# Mutating an antibody Fv against redox-active disulfide protein 2

The target is redox-active disulfide protein 2 from Halobacteria.

Target sequence: MKITVYADCRKCARLKETTEAVVEELGVDADVTEESDMTKLAEKGVMSPPGLEIDGEIVHNGTTPPADHIESILTDHAES

Starting Fv, with VH and VL each numbered sequentially: VH: QVQLVQSGAEVKKPGASVKVSCKASGYDFTKYFLHWVRQAPGQGLEWMGYILPEFDRTKYNEKFRGKATMTSDTSASTAYMELSSLRSDDTAVYYCARLDMYSASLDYWGQGTTVTVSS VL: DIVMTQSPSTLSASVGDRVTITCKASQDIDDGLAWYQQKPGKAPKLLISDADTLQSGVPSRFSGSGSGTEFTLTISSLQPDDFATYFCQQTANNPITFGQGTKLEIK

Predicted starting complex, target first:
Amino acid sequence: MKITVYADCRKCARLKETTEAVVEELGVDADVTEESDMTKLAEKGVMSPPGLEIDGEIVHNGTTPPADHIESILTDHAES
Amino acid sequence: QVQLVQSGAEVKKPGASVKVSCKASGYDFTKYFLHWVRQAPGQGLEWMGYILPEFDRTKYNEKFRGKATMTSDTSASTAYMELSSLRSDDTAVYYCARLDMYSASLDYWGQGTTVTVSS
Amino acid sequence: DIVMTQSPSTLSASVGDRVTITCKASQDIDDGLAWYQQKPGKAPKLLISDADTLQSGVPSRFSGSGSGTEFTLTISSLQPDDFATYFCQQTANNPITFGQGTKLEIK
């Protein structure tokens, strides 16, 4: 599972930290990386950072979701 | 320096259409969302939609679907918005504005185009 | 849609006053809020992004604060050039929505 967090580290670094914590809690084998170039998020058709991408698909954007929402996102992705 | 220059004021009769232009300079026009915002006389700001010129990607506020059509000409660094089947309540100032992708705020605005619909 | 509610709708103040304008969001938008100044017959001008980040060229008497659902714009010592209408905008979700505006008038 490849997870990319689209965030400006100055404002939204918490999304990466929360995502890493949820990945660890669930025991999911995932590679979590950060992308700070927001034009790459725009190329994916999303205009509001931060963004969360799992295996090439944007699954959340615009806010930093709480840990339980990220857990639901990861669980739903693993079931599909 | 980033600049958005819009076409001039228009006076139209009900049922007509109008096409407003927004010419960009000072940045890579194809890489930024360009938004359209209207302001009716004495009223606040209302988001109409955007275009992302590189991919000719548009999104409309549902209120304006079927009313507004947004296009661009990347070779001229110019965006267009056409309003169809004009009514008197389409009378407003129409702005184009560039989205800053890091904050999702509208950091540069055109000067506005006044469209007046009267019989 | 995220509803943005500004208060007050009109504010009368004198040069030198400290003024505060409030913007409330109908749901949590983190720091995804911008403030704009608009003078009659002119386009809006971006003052503040990300709730508290002052745009280049904007006087330091302007400041923003807040997160979640409640945000404020403060002018620490009002100048003649500051009499205008102010709008907030949420940047977190589509459709983009604006507050209804606050008209700041000279007393």

Every structure and binding effect here is computed rather than measured.

## Trial 1

Q: Is VH M101F/VL P95Y likely to harm binding?

A: No, it is likely beneficial, and both mutations carry forward. VH Met101 lies against target Met38, Ala42 and Met47. Phenylalanine gives up Met38 but adds Leu41, Ser48 and Pro49, suggesting that a broad ring suits this largely nonpolar patch. VL Tyr95 only grazes target Met47, though neither mutation is tested alone.

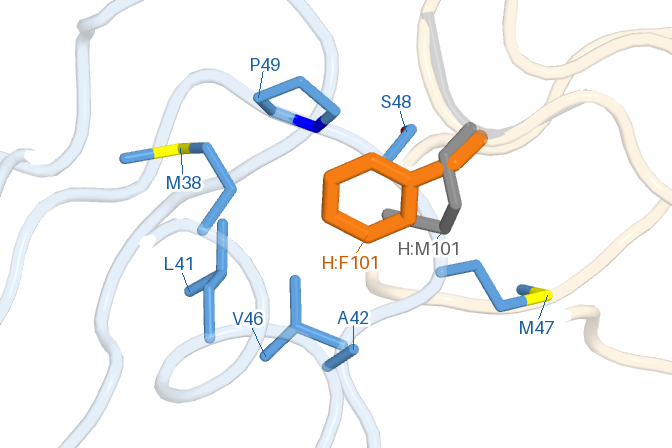
VH M101F beside target Met38, Ala42 and Met47, with the old binder overlaid on the new pose (old side chain gray, new orange, target blue). Each close-up shows one of several predicted models, with close polar atoms joined by dashes; the text follows the consensus of the predictions, so the two can differ.

## Trial 2

Q: Could VH F33L/L99D give a tighter hold?

A: No, a far looser hold is predicted. Both original residues contact target Met47, and VH Phe33 also covers target Ala42, Gly45 and Val46. The variant cannot be placed reliably; losing a ring and burying a charge are plausible causes.

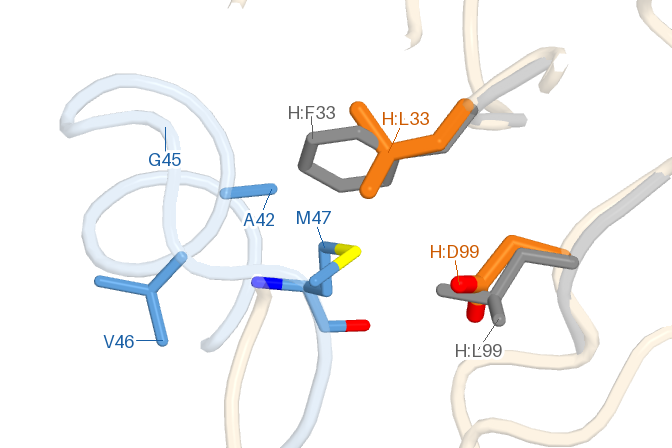
VH F33L/L99D overlaid on the earlier pose, near target Ala42 and Met47.

## Trial 3

Q: How does VL T91Y/A92V alter the interaction?

A: The predicted interaction is enhanced, and both mutations are kept. Where threonine only brushes target Ser48, VL Tyr91 rests on Ser48 and Gly62 and hydrogen-bonds to the Gly62 backbone. VL Val92 just reaches target Asn61 and Thr63, whereas alanine has no lasting contact.

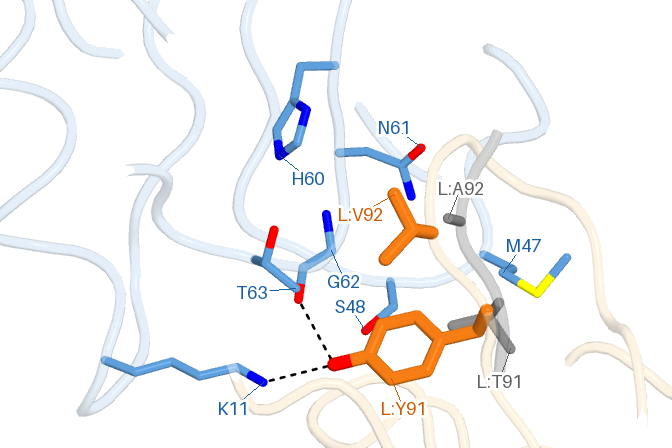
VL T91Y/A92V near target Ser48, Gly62 and Thr63.

## Trial 4

Q: VH F33L/F55N/Y102I beats the best design so far: agree or disagree?

A: Disagree; it is predicted to bind far worse. VH Leu33 loses target Gly45 and Val46, VH Asn55 loses target Thr39 and scarcely meets Glu43, and VH Ile102 leaves target Met38 and Pro49. Removing three rings probably sacrifices too much packing.

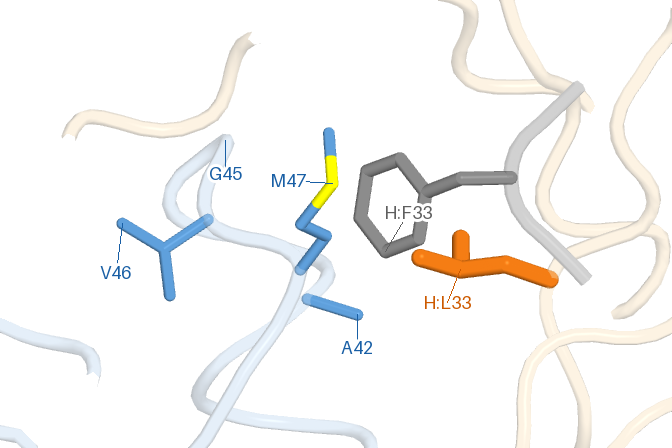
VH F33L near target Ala42, Gly45, Val46 and Met47.

## Trial 5

Q: Does VH A104G/VL G32K improve on the best design so far?

A: No, predicted binding declines sharply. VH Gly104 skims target Ser48, as alanine does. VL Lys32 firms up a faint contact with target Thr63, and VL Asp31 gains a salt bridge to target Lys11. However, VH Phe101 loses its backbone hydrogen bond to target Ser48, and VH Tyr50 and Phe55 lose some packing, which may outweigh those gains.

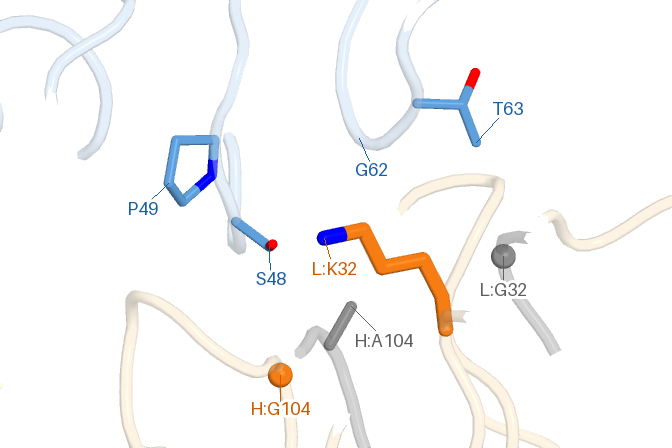
VH A104G/VL G32K near target Ser48 and Thr63.

## Trial 6

Q: What does VH F101M/VL V92A do to the interaction?

A: It is expected to loosen it. VH Met101 retains only target Met38, dropping Ala42, Met47, Ser48 and Pro49, while VL Ala92 falls out of contact. This fits a preference for the ring, although the reversions come together.

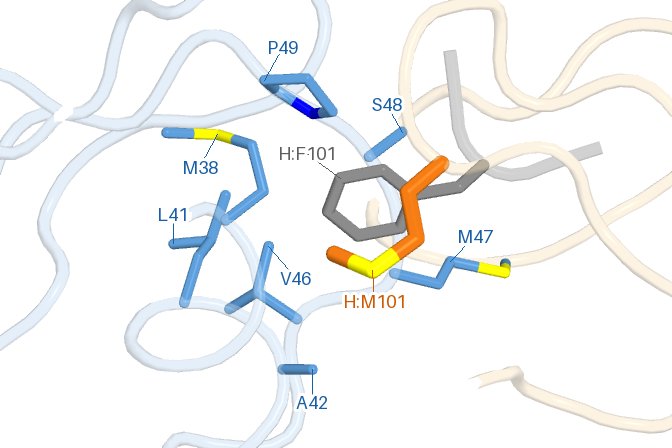
VH F101M near target Met38, Met47 and Pro49.

## Trial 7

Q: Is VH Y102T/VL Y91F likely to harm binding?

A: Yes, it is likely very harmful. VH Thr102 loses tyrosine's contacts with target Cys9, Met38 and Pro49. VL Phe91 still sits against target Ser48 and Gly62 but lacks the hydroxyl to bond with the Gly62 backbone. Either loss could matter.

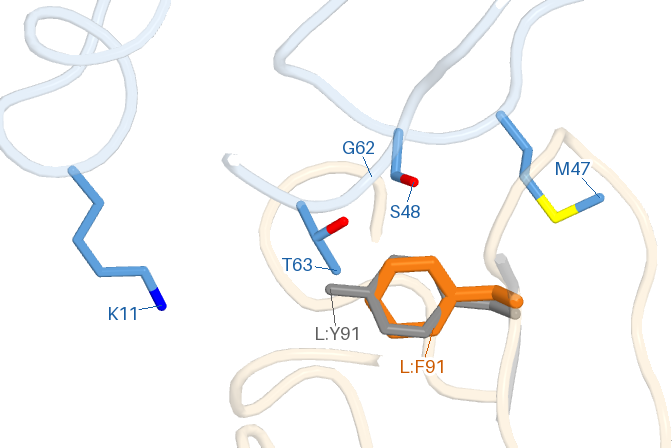
VL Y91F near target Ser48 and Gly62.

## Trial 8

Q: Could VH Y102R/VL V92Q give a tighter hold?

A: No, the modelled hold is looser. VH Arg102 trades tyrosine's packing for a salt bridge to target Asp8. VL Gln92 reaches further than valine, meeting target His60 and hydrogen-bonding to Thr63. These polar gains apparently fail to repay the lost packing, including that of VH His35 against target Met47.

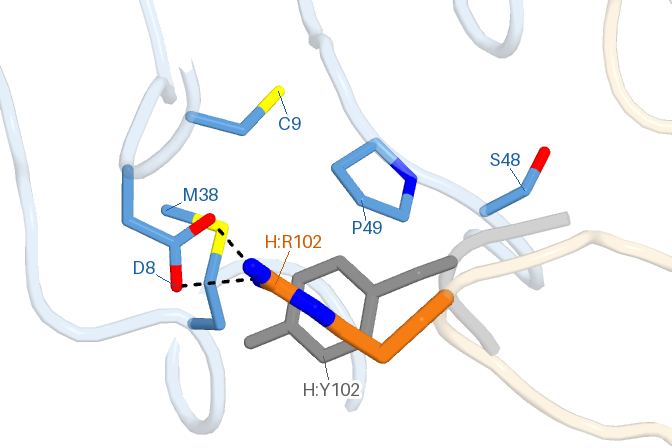
VH Y102R near target Asp8, Met38 and Pro49.

## Trial 9

Q: How does VH F55Y/VL N93S alter the interaction?

A: The computed interaction is greatly diminished. On the target helix, VH Tyr55 keeps Glu43 but loses Thr39. The shorter VL Ser93 gives up light contact with target His60 and Asn61. Such small changes do not readily explain so large a drop.

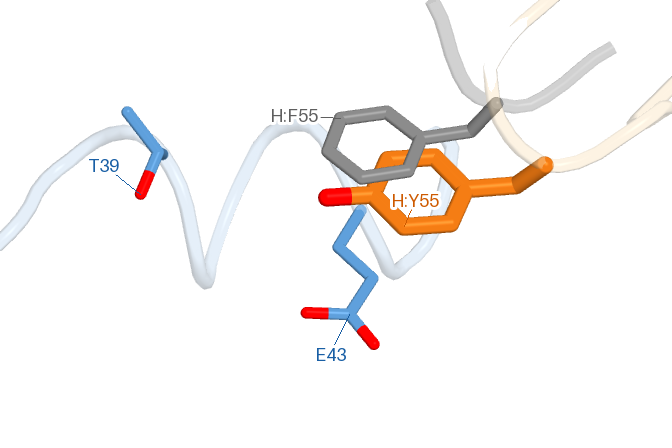
VH F55Y near target Thr39 and Glu43.

## Trial 10

Q: VH F101M/VL N94Y makes a better binder: agree or disagree?

A: Disagree; it is predicted to bind far worse, and no reliable pose emerges. VL Asn94 hydrogen-bonds to the backbone of target Gly45 and Met47 and nestles against Val46 and Met47. Tyrosine may be too bulky there, but the well-connected VH Phe101 ring is also removed.

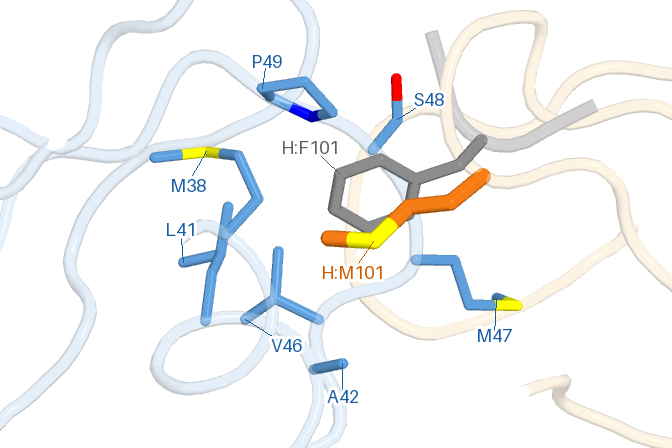
VH F101M near target Ala42, Met47 and Ser48.

## Trial 11

Q: Does VH F55Y/VL G32N improve on the best design so far?

A: No, predicted binding declines. VH Tyr55 again loses target Thr39. Unlike glycine, VL Asn32 hydrogen-bonds to target Lys11 and the Gly62 backbone, but VL Tyr91 loses its own bond to that backbone. The two VL residues may compete for one site.

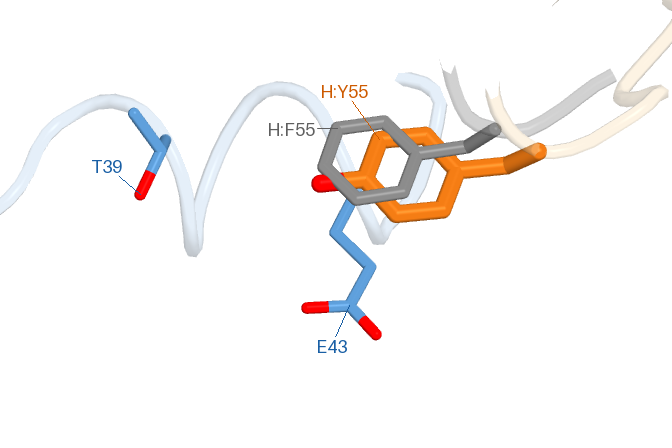
VH F55Y beside target Thr39 and Glu43.

## Trial 12

Q: What does VH R57I/VH F101W/VL Y91N do to the interaction?

A: It loosens the modelled interaction. VH Ile57 cannot make arginine's hydrogen bond to the target Glu43 backbone. VH Trp101 adds target Leu41 but loses the bond to Ser48, and VL Asn91 leaves target Ser48 and Gly62. The larger ring seems insufficient compensation.

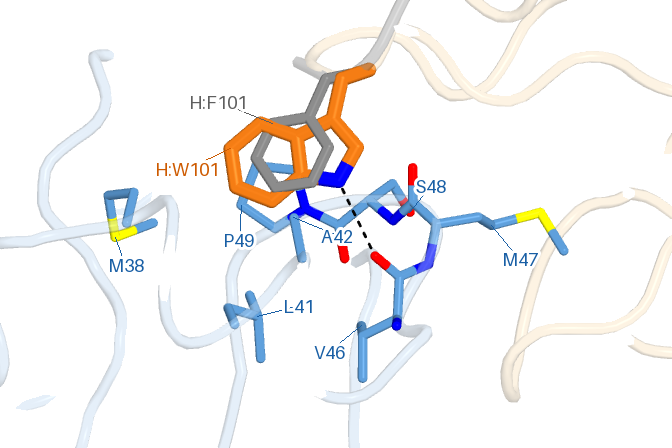
VH F101W near target Leu41, Met47 and Ser48.

## Trial 13

Q: Is VH F101Y/VL V92T/VL N93S likely to harm binding?

A: Yes, it is likely very harmful. VH Tyr101 keeps most of phenylalanine's contacts but loses target Met38. VL Thr92 and Ser93 lose faint contacts with target His60, Asn61 and Thr63. A hydroxyl may suit the nonpolar patch poorly, though the contacts leave the size of the effect unexplained.

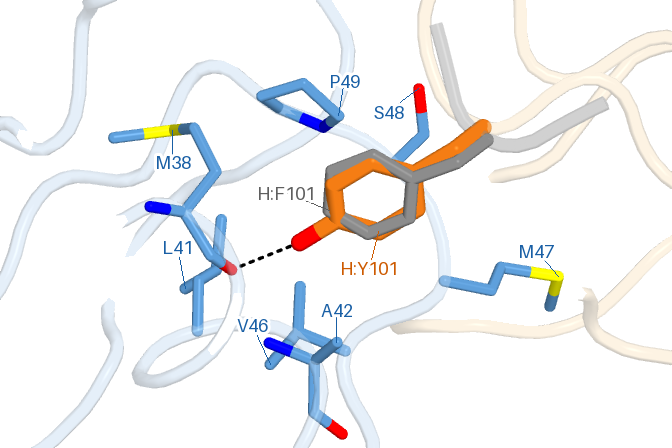
VH F101Y near target Met38, Met47 and Pro49.

## Trial 14

Q: Could VH F33V/L99I give a tighter hold?

A: No, a far looser hold is predicted, with no dependable pose. Both original residues border target Met47, and both replacements remain nonpolar. Size and shape therefore seem to matter at one or both positions.

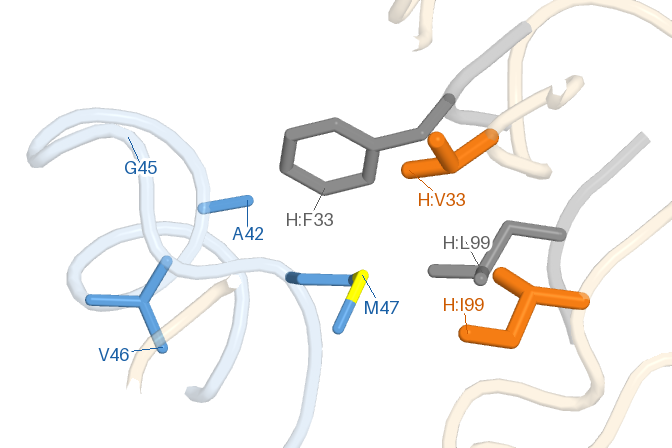
VH F33V/L99I near target Ala42 and Met47.

## Trial 15

Q: How does VH A104G/VL G32K/VL Y91T alter the interaction?

A: The predicted interaction is enhanced, and all three mutations carry forward. VH Gly104 still skims target Ser48. VL Thr91 contacts target Met47, vacating tyrosine's place on Ser48 and Gly62. VL Lys32, replacing a barely engaged glycine, now hydrogen-bonds to target Ser48 and the backbone of Pro49 and Gly62. VL Asn93 gains bonds to target His60 and Asn61.

Only VL Y91T separates this variant from trial 5. Probably the tyrosine blocks the site that lysine's amino group needs, so a mutation's value depends on its neighbours.

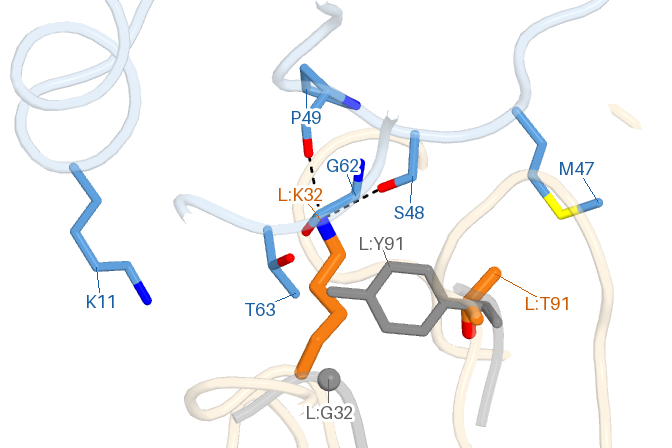
VL G32K/Y91T near target Met47, Ser48, Pro49 and Gly62.

## Trial 16

Q: VH F55V/VL D50M/VL I96V beats the best design so far: agree or disagree?

A: Disagree; it is predicted to bind worse. VH Val55 keeps target Glu43, and VL Val96 keeps target Met47, though smaller side chains may pack less fully. VL Met50 brushes target Arg10 instead of Lys11. VH Glu54 also approaches target Glu43, which may add repulsion.

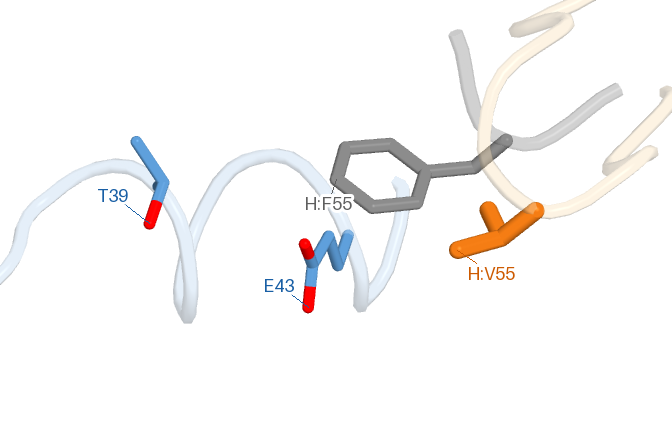
VH F55V near target Thr39 and Glu43.

## Trial 17

Q: Does VH L52F/F55K/Y102L improve on the best design so far?

A: No, computed binding declines steeply. VH Phe52 and Lys55 merely preserve contacts with target Ala42 and Glu43, respectively, and the lysine forms no salt bridge. VH Leu102 loses target Met38 and hardly reaches Pro49, a likely contributor.

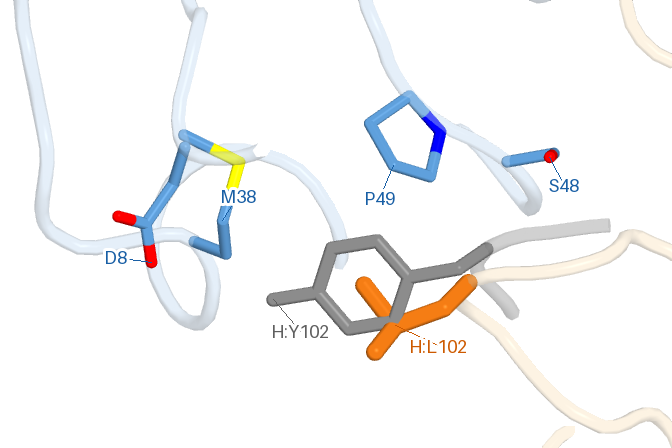
VH Y102L near target Met38 and Pro49.

## Trial 18

Q: What does VH Y102T/VH G104L/VL Y95F do to the interaction?

A: It is predicted to loosen it greatly. VH Thr102 leaves target Met38 and Pro49. VH Leu104 picks up Pro49, but VH Phe101 loses target Ser48, perhaps through crowding. VL Phe95, like tyrosine, only grazes target Met47.

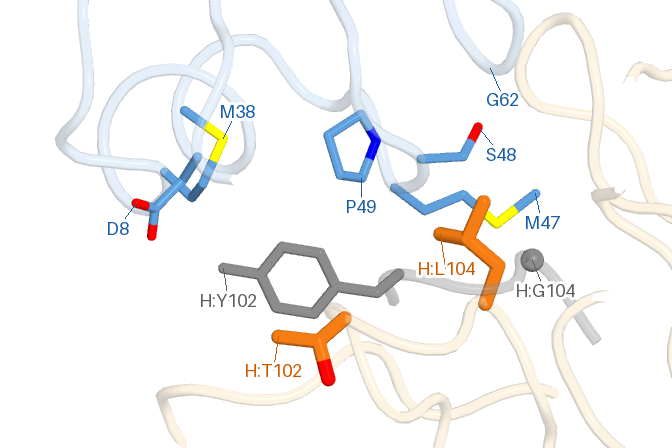
VH Y102T/G104L near target Met38, Ser48 and Pro49.

## The final design and what the target wants

The best design comes from trial 15 and is predicted to bind far better than the start, with moderate confidence in its interface. It carries VH M101F/A104G and VL G32K/A92V/P95Y.

Final sequence: VH: QVQLVQSGAEVKKPGASVKVSCKASGYDFTKYFLHWVRQAPGQGLEWMGYILPEFDRTKYNEKFRGKATMTSDTSASTAYMELSSLRSDDTAVYYCARLDFYSGSLDYWGQGTTVTVSS VL: DIVMTQSPSTLSASVGDRVTITCKASQDIDDKLAWYQQKPGKAPKLLISDADTLQSGVPSRFSGSGSGTEFTLTISSLQPDDFATYFCQQTVNNYITFGQGTKLEIK

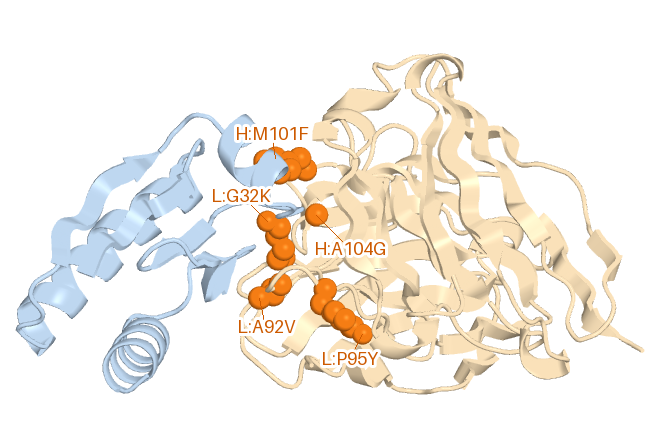
The final complex, with the target pale blue, the binder pale orange and side chains that differ from the start as orange spheres.

The predictions favor a close, largely nonpolar enclosure for target Met47, including VH Phe33, His35, Trp47, Tyr50, Leu99 and Phe101 and VL Ile96. Beside it they favor aromatic rings: VH Tyr102 against target Met38 and Pro49, and VH Phe55 against target Glu43.

They also favor hydrogen-bond donors that reach the target backbone: VH Tyr50 and Arg57, and VL Lys32, Asn93 and Asn94. The lysine is favored with the small threonine at VL 91, and disfavored with tyrosine there.

Most mutations come in groups, so individual blame is uncertain. Still, the predictions argue against shrinking these rings, putting charge beside target Met47, or trading established packing for a salt bridge.